# Reshaping an antibody interface on Cadherin-10

The target is a cadherin domain of human Cadherin-10, a calcium-dependent cell adhesion protein. The binder, an antibody Fv, sits on a patch of strands, loops and a short helix rich in charged side chains.

Target sequence: SRSSYLFEVHEDIEVGTIIGTVMARDPDSISSPIRFSLDRHTDLDRIFNIHSGNGSLYTSKPLDRELSQWHNLTVIAAEINNPKETTRVAVFVRILDVNDNAP

Starting Fv: VH: QITLKESGPTLVKPTQTLTLTCTFSGFSLSTDKVAISWIRQPPGKALEWLALIHYSGRTKNNPSLKSRLTVTKDTSKNQVVLTMTNMDPVDTATYYCARLDSLLYFDYWGQGTLVTVSS VL: DIQMTQSPSSLSTSVGDRVTITCRASQGIGDNLAWYQQKPGKAPKLLIYEVSTLQSGVASRFSGSGSGTDFTFTISSLQPEDVATYFCQQNHQLPDTFGQGTKLEIK

This is the structural model for those sequences.
């Protein structure tokens, strides 16, 4: 896993589209169950959400590049058996113009 | 010990402006990087979220109340102030302030203050 | 706005009984759901957040489950101090919205 991620997404994606996946542990290791959540103070407009079981980040509202070209989010990964044991992961989302090509 | 307490008038006439102050202790908005929301509960009815103010100073208001709501903070006094214009009898409710945790759930609430709007 | 519909609106049962309250969202809200307890004349108290996580200091007889649009709150063995009104709440989209509540009484 990384301490930060960068995802790029076109402004016109359909609400609910997965834009990237955050990993809290090495996928090759024997894993403890992880619950993912989004620190909502980094997304007060509730534009994004994260799937608790697999760390997939998705949109909950249409994106508007005119309001913000970048979103700086924090994802919280917590051990299900010990919820106080948490890791915080920075996620940067860049909003691309409809005419821009994503890599 | 975390506490919040609402203060302000308990009787307001229709069309007047309501100003409520939330005074809190046991935490700091800036140090603990939290937010405060205002929520109301008409007698016998469901809770209604009104607004929040974030430690950064950003605010969000319930769109159903449009521009009637203004929320400000004074971090040196540990206070958050709600202003609600053009009060109407339907606005009669118990008004609460509550702290928002990192996932924006209301983990600590004030005791509430009943505001009655009548002529 | 996302509507939260609770059932039943009231419930009367005996000490020691299992209590189940349901909450339905008008659209998918993922795991963005909490349960609150409110005793007469008091502010709500957060019991469960993110569907199933108990708030610190909350008794283990309280539990939650569900996902998407359908959620369940359970008291495994009702105690006399559990007489209260219980509310669900979503924070998936602004504005936050609450269920109408379920009034729980002991027979």
């Amino acid at each position: 896993s990384r301490s930060s991620y960068l995802f790029e997404v076109h402004e016109d994606i359909e609400v609910g589209t997965i834009i990237g996946t955050v990993m809290a542990r090495d996928p090759d290791s024997i894993s403890s169950p992880i619950r993912f959540s989004l620190d909502r103070h980094t997304d007060l407009d509730r534009i994004f959400n994260i799937h608790s079981g697999n760390g997939s980040l998705y949109t909950s509202k249409p994106l508007d590049r005119e309001l913000s070209q970048w979103h700086n989010l924090t994802v919280i990964a917590a051990e299900i058996n010990n919820p106080k044991e948490t890791t915080r992961v920075a996620v940067f989302v860049r909003i691309l113009d409809v005419n821009d090509n994503a890599p | 010990q975390i506490t919040l307490k609402e203060s302000g008038p308990t009787l307001v006439k229709p069309t007047q402006t309501l100003t409520l102050t939330c005074t809190f202790s046991g935490f700091s908005l800036s140090t603990d990087k939290v937010a405060i929301s205002w929520i109301r509960q008409p007698p016998g009815k469901a809770l209604e979220w009104l607004a929040l103010i974030h430690y950064s100073g950003r605010t969000k208001n319930n769109p159903s109340l449009k521009s009637r709501l203004t929320v400000t903070k004074d971090t040196s006094k540990n206070q958050v102030v709600l202003t609600m214009t053009n009060m109407d009898p339907v606005d009669t409710a118990t008004y609460y302030c509550a702290r928002l945790d990192s996932l924006l759930y209301f983990d600590y609430w004030g005791q509430g203050t009943l505001v009655t709007v009548s002529s | 706005d996302i509507q939260m519909t609770q059932s039943p609106s009231s419930l009367s049962t005996s000490v020691g009984d299992r209590v189940t309250i349901t909450c339905r969202a008008s659209q998918g809200i993922g795991d963005n759901l909490a349960w609150y307890q409110q005793k007469p004349g008091k502010a709500p108290k957060l019991l469960i957040y993110e569907v199933s996580t108990l708030q610190s200091g909350v008794a283990s007889r309280f539990s939650g489950s569900g996902s998407g649009t359908d959620f369940t709150f359970t008291i495994s063995s009702l105690q006399p101090e559990d007489v209260a009104t219980y509310f669900c709440q979503q924070n998936h989209q602004l504005p936050d919205t609450f269920g109408q509540g379920t009034k729980l009484e002991i027979k």

Every structure and binding outcome here is computed, and none has been measured. Numbering is sequential along each chain. Antibody residues are marked VH or VL, and unmarked residues belong to the target.

At the start, VH CDR2 meets His41, Leu44 and Asp45, while VH CDR3 lies against Arg40, His41 and Arg46. The VL loops form salt bridges with Arg35 and Arg46 and hydrogen bonds with Asn49. Each variant is compared with the parent, the best design so far, and its substitution is carried forward only if it brings a predicted gain.

## 1. VL His92Leu

VL His92Leu, in CDR3, leaves predicted stability about the same. Histidine packs against Asn49 and hydrogen-bonds to it, whereas leucine only grazes it. VL Asn32 also loses its bond to Asn49, but a new bond from VL Glu50 to Ser37 may compensate.

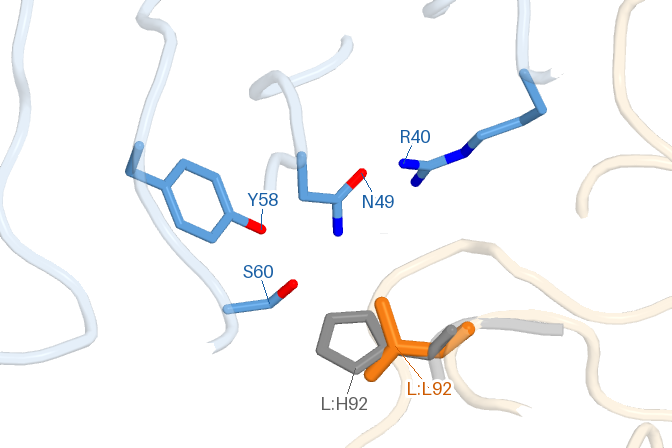
VL His92Leu, with the old side chain in gray, the new one in orange, and target Arg40, Asn49, Tyr58 and Ser60 in blue. Each close-up shows one of several predicted models, with close polar atoms joined by dashes; the text follows the consensus of the predictions, so the two can differ.

## 2. VH Leu103Phe

The CDR3 substitution VH Leu103Phe is predicted to be neutral. The larger ring rests on Ser37 and Ile76, which leucine scarcely reaches, yet this added packing brings no clear benefit.

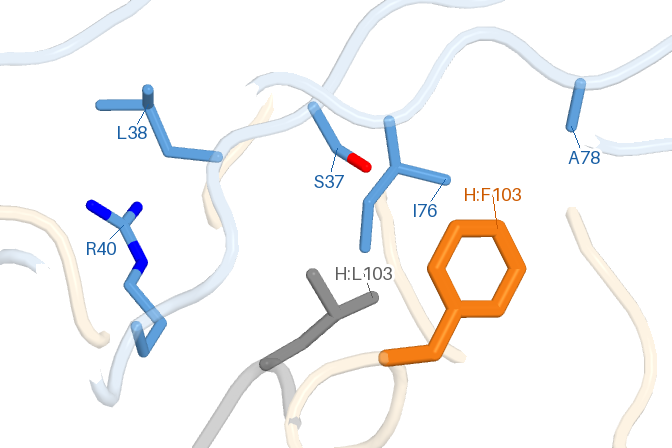
VH Leu103Phe with target Ser37, Leu38, Arg40 and Ile76.

## 3. VH Leu52Asp

VH Leu52Asp, in CDR2, is predicted to destabilize the complex. Both side chains only brush Arg46, so aspartate gains no salt bridge, and VH Lys60 stops packing against Leu44. Leucine may support neighboring side chains in a way that an unpaired charge cannot.

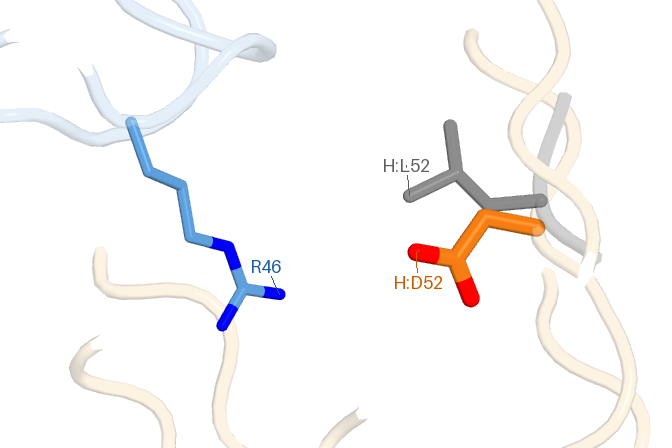
VH Leu52Asp with target Arg46.

## 4. VL Asn32Thr

The prediction hardly moves with VL Asn32Thr in CDR1. The shorter threonine gives up hydrogen bonds to Arg40 and Asn49, while VH Leu103 settles against Ser37. Either these changes balance or the bonds are worth little, as is common when water can replace a polar partner.

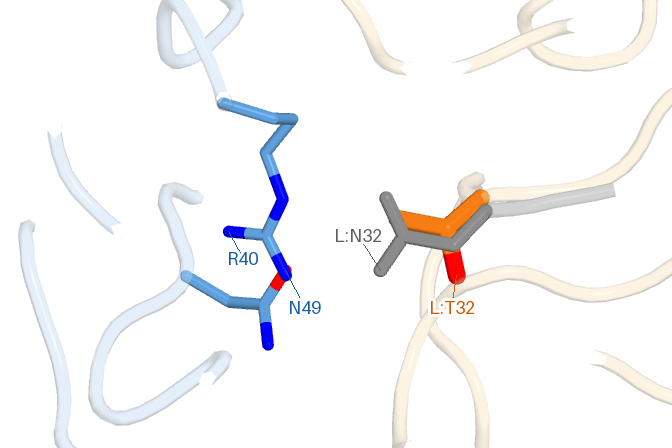
VL Asn32Thr with target Arg40 and Asn49.

## 5. VH Asp101Asn

VH Asp101Asn, in CDR3, gives neither a predicted gain nor a loss. Asparagine keeps the shape but removes the charge, and a hydrogen bond from this residue's backbone to His41 disappears. Neither feature seems essential in this parent.

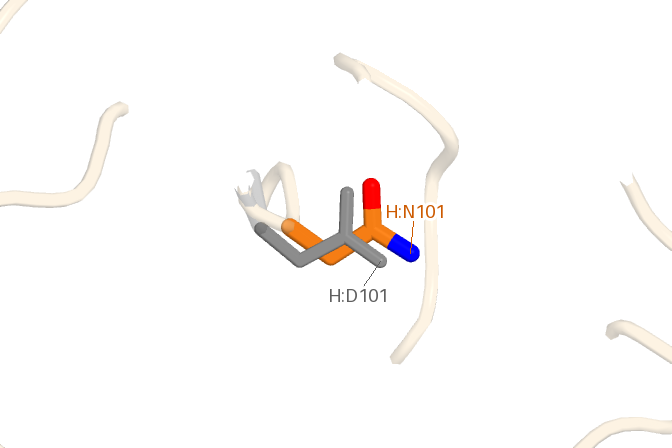
VH Asp101Asn, with no target residue near enough to draw.

## 6. VH Lys33Val

A predicted loss follows VH Lys33Val in CDR1. Valine packs against His41, which lysine only skims, and VL Glu50 gains a hydrogen bond to Ser37. These added contacts do not explain the loss.

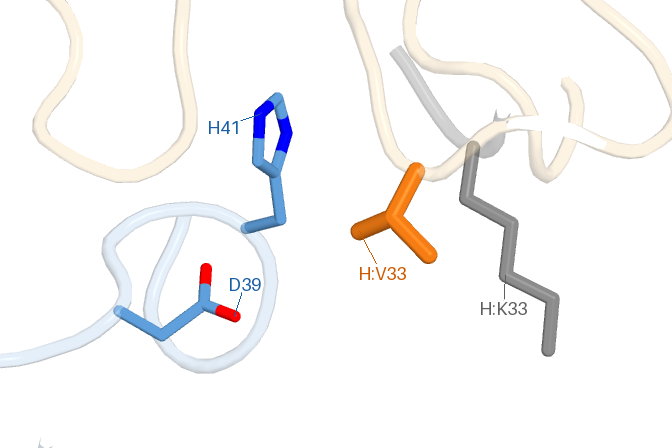
VH Lys33Val with target Asp39 and His41.

## 7. VH Leu104Asp

VH Leu104Asp, in CDR3, is predicted to stabilize the complex, and this variant becomes the parent. Like leucine, aspartate lies against Arg40 and Arg46, but it adds a salt bridge to Arg40. A carboxylate plausibly suits these positive neighbors better than a hydrocarbon does.

The antibody also shifts on the target. VH His54 now packs against Arg40, and VH Tyr55 hydrogen-bonds to Asp39 and rests on His41. In exchange, the salt bridge from VH Arg58 to Asp45 goes, along with backbone hydrogen bonds from VH Asp101 and VH Ser102.

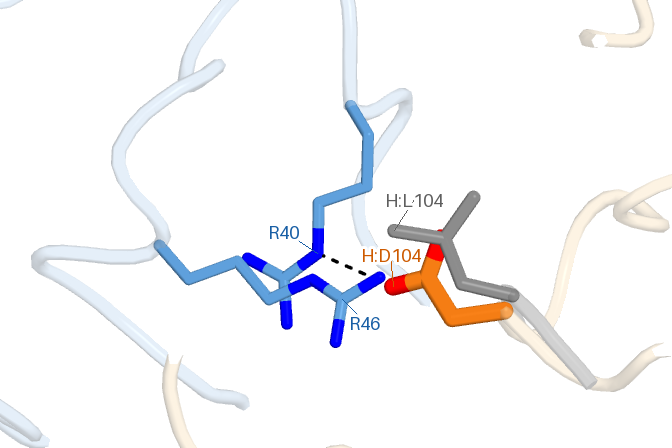
VH Leu104Asp with target Arg40 and Arg46, the old binder superimposed on the new pose.

## 8. VL His92Leu

On the current parent, VL His92Leu is predicted to destabilize the complex. Histidine now bonds to Asn49 through both backbone and side chain and packs against Tyr58 and Ser60. Leucine offers only packing, against Asn49 and Ser60. The pose moves, restoring some earlier contacts but breaking the bond from VH Tyr55 to Asp39. This substitution is neutral in variant 1, so a residue's value can depend on the rest of the interface.

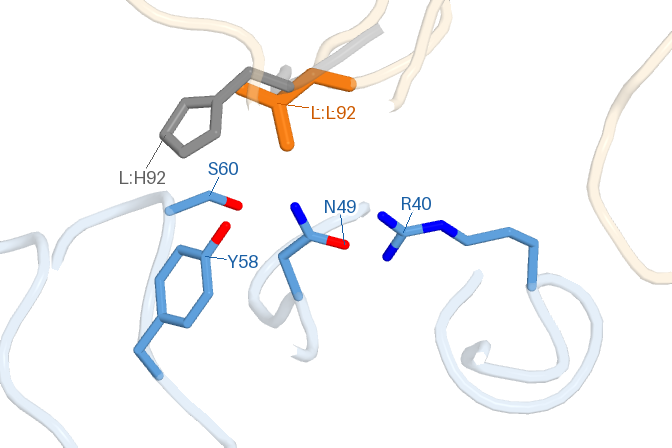
VL His92Leu with target Arg40, Asn49, Tyr58 and Ser60.

## 9. VL Gly30Val

VL Gly30Val, in CDR1, brings a predicted gain and is carried forward. Glycine has no steady target contact, whereas valine packs against Tyr58, and the backbone of VL His92 gains a hydrogen bond to Ser60. A compact hydrophobic group probably helps by covering part of the aromatic ring.

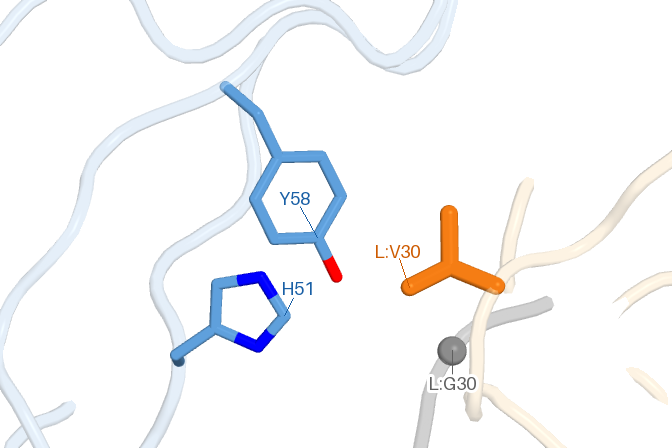
VL Gly30Val with target His51 and Tyr58.

## 10. VH Tyr55Thr

With VH Tyr55Thr in CDR2, the predicted loss is large. Tyrosine hydrogen-bonds to Asp39 and packs against both Asp39 and His41. Threonine is probably too short to do the same, but the variant cannot be placed reliably on the target, so its contacts are unknown.

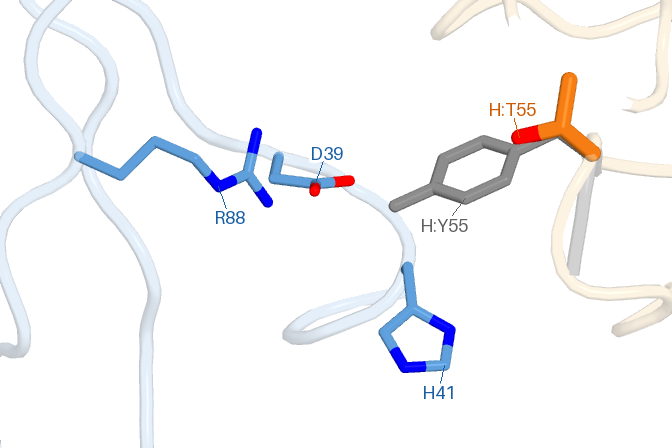
VH Tyr55Thr superimposed on the parent's pose, with target Asp39, His41 and Arg88.

## 11. VH Ser56Asp

VH Ser56Asp, in CDR2, is predicted to destabilize the complex. Aspartate keeps serine's hydrogen bond and packing with His41, but neighboring VH Tyr55 no longer packs against Asp39. An added negative charge may be unwelcome near that acidic residue.

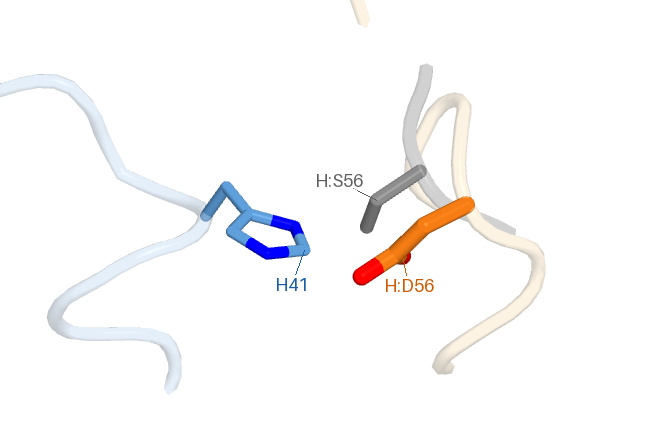
VH Ser56Asp with target His41.

## 12. VH Leu52Asn

VH Leu52Asn, in CDR2, produces a large predicted loss. A glancing contact with Leu44 gives way to one with Arg46. Elsewhere, VH Leu103 stops packing against Ser37, and the backbone bond of VL His92 switches from Ser60 to Asn49. Since both aspartate and uncharged asparagine fare worse here, leucine's hydrophobic bulk may help shape the binding surface.

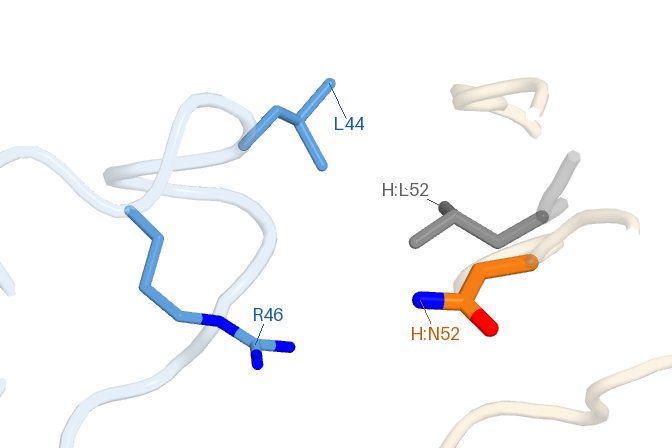
VH Leu52Asn with target Leu44 and Arg46.

## 13. VH Lys33Gly

VH Lys33Gly, in CDR1, is predicted to stabilize the complex and joins the parent. Lysine only grazes Arg88, and glycine makes no steady contact. Next door, however, VH Asp32 gains a salt bridge with Arg88. VL Tyr49 also gains a hydrogen bond to Arg35, and VL His92 now bonds to the backbone of Ser60 instead of using its own.

Removing a positive charge near Arg88 may help, but valine also removes it and gives a predicted loss on an earlier parent. Glycine's small size or flexibility may therefore matter too.

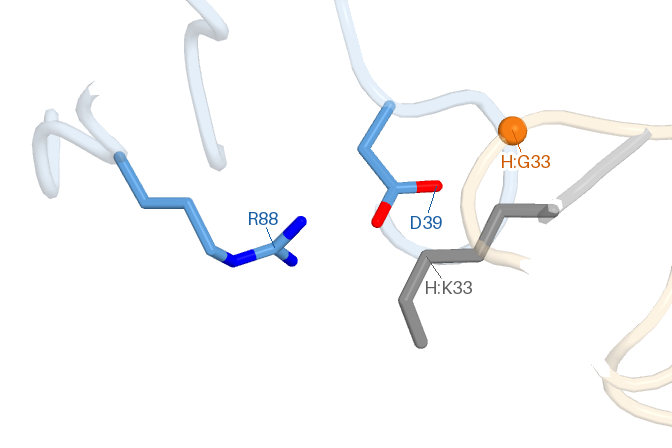
VH Lys33Gly with target Asp39 and Arg88.

## 14. VH Asp104Thr

VH Asp104Thr, in CDR3, is predicted to destabilize the complex severely. No dependable pose emerges, so threonine's contacts cannot be read. Removal of the carboxylate that pairs with Arg40 is a likely cause.

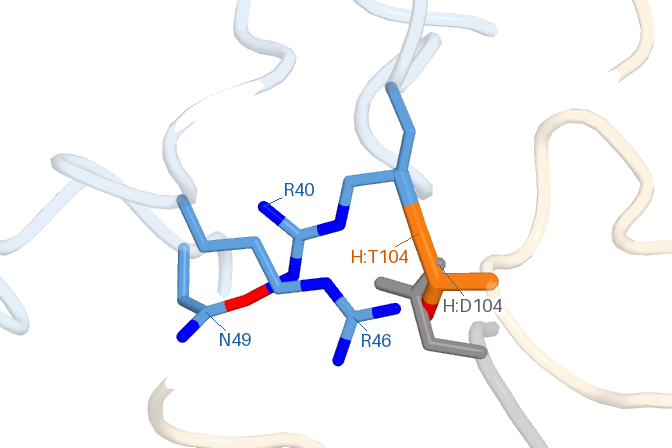
VH Asp104Thr with target Arg40, Arg46 and Asn49.

## 15. VL Asn91Asp

A large predicted loss accompanies VL Asn91Asp in CDR3. Its backbone still hydrogen-bonds to Arg46, but the new acid forms no salt bridge. Despite some new contacts elsewhere, VH Asp104 loses its packing with Arg46, VH Leu103 its packing with Ser37, and VH Ser56 its bond to His41. With VH Asp104 and VL Asp96 already beside Arg46, another acid may crowd like charges together.

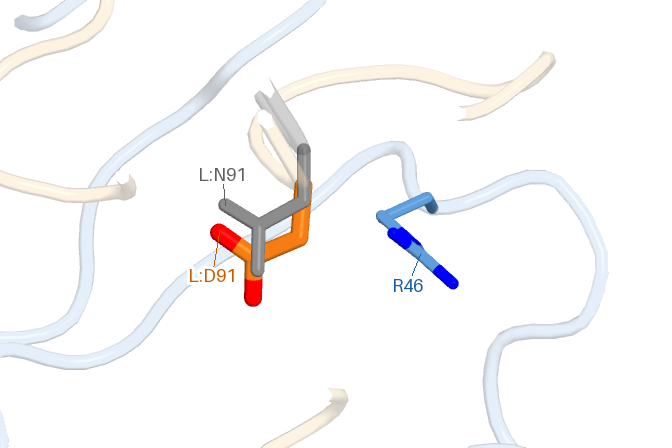
VL Asn91Asp with target Arg46.

## 16. VL Glu50Tyr

VL Glu50Tyr, in CDR2, is predicted to destabilize the complex greatly. A hydrogen bond to Ser52 is replaced by packing, while VH His54 and VL His92 gain contacts. The ring may fit this polar spot poorly, though the contacts do not explain the size of the loss.

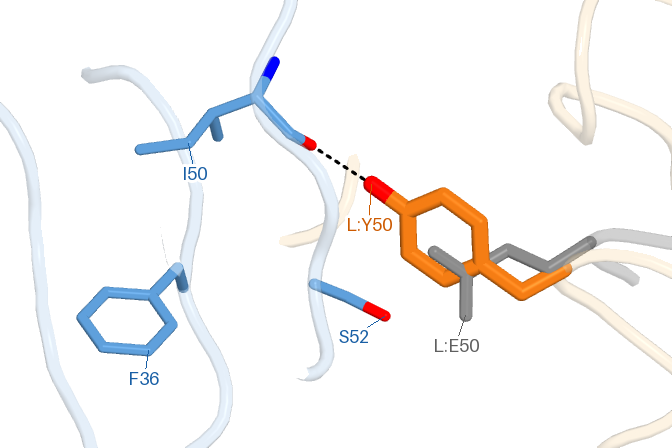
VL Glu50Tyr with target Phe36, Ile50 and Ser52.

## 17. VH Asp104Gln

For VH Asp104Gln in CDR3, the result is a large predicted loss. Glutamine packs against Arg40 and hydrogen-bonds to Arg46, but cannot form a salt bridge. VH Leu103 also loses its packing with Ser37, and VL Tyr49 its bond to Arg35. Leucine, threonine and glutamine all trail aspartate, which suggests that this position needs negative charge and that polarity alone is insufficient.

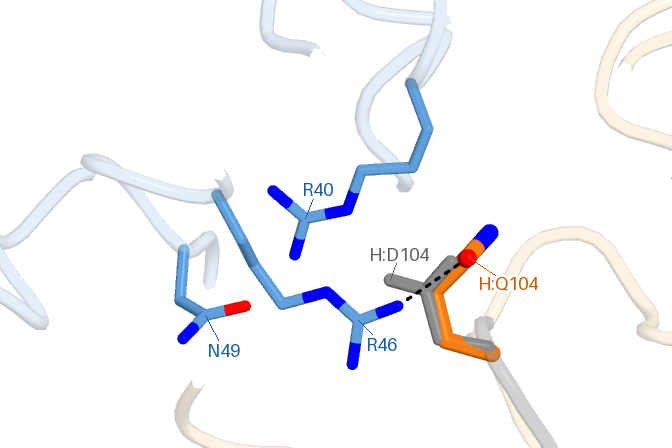
VH Asp104Gln with target Arg40, Arg46 and Asn49.

## The resulting design

The best design is variant 13, VH Lys33Gly/VH Leu104Asp/VL Gly30Val. It shows a large predicted gain over the starting Fv, and its interface is modelled with confidence.

Final Fv: VH: QITLKESGPTLVKPTQTLTLTCTFSGFSLSTDGVAISWIRQPPGKALEWLALIHYSGRTKNNPSLKSRLTVTKDTSKNQVVLTMTNMDPVDTATYYCARLDSLDYFDYWGQGTLVTVSS VL: DIQMTQSPSSLSTSVGDRVTITCRASQGIVDNLAWYQQKPGKAPKLLIYEVSTLQSGVASRFSGSGSGTDFTFTISSLQPEDVATYFCQQNHQLPDTFGQGTKLEIK

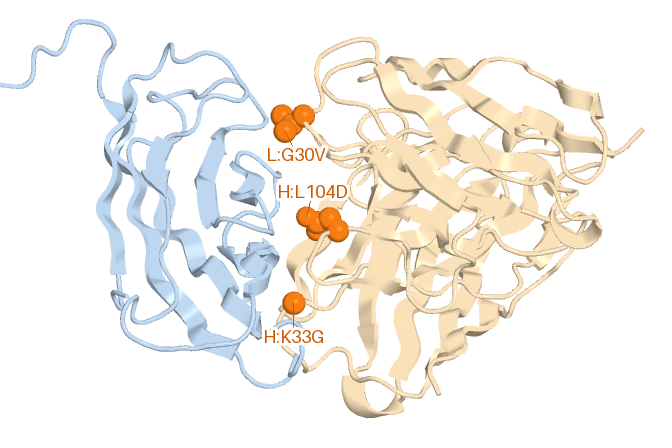
The final complex, with the target in pale blue, the binder in pale orange and the substituted side chains as orange spheres.

## What this target wants from a binder

The predictions favor well-placed acids facing the target's arginines: above all VH Asp104 at Arg40, accompanied in the model by VL Asp96 at Arg46 and VH Asp32 at Arg88. Around them, they favor an aromatic hydrogen-bond donor at VH Tyr55 for Asp39, a small neutral residue at VH Ser56 for His41, and a compact hydrophobic one at VL Val30 for Tyr58. Hydrogen-bonding side chains are preferred at VL Glu50, facing Ser52, and VL His92, facing Ser60. Hydrophobic VH Leu52 and minimal VH Gly33 are favored too, despite making little direct contact.

The predictions argue against extra acids at VH 52, VH 56 or VL 91, where none finds a salt bridge. They also disfavor neutralizing VH Asp104, shortening VH Tyr55, making VH Leu52 polar, and placing valine at VH 33 or a bulky ring at VL 50.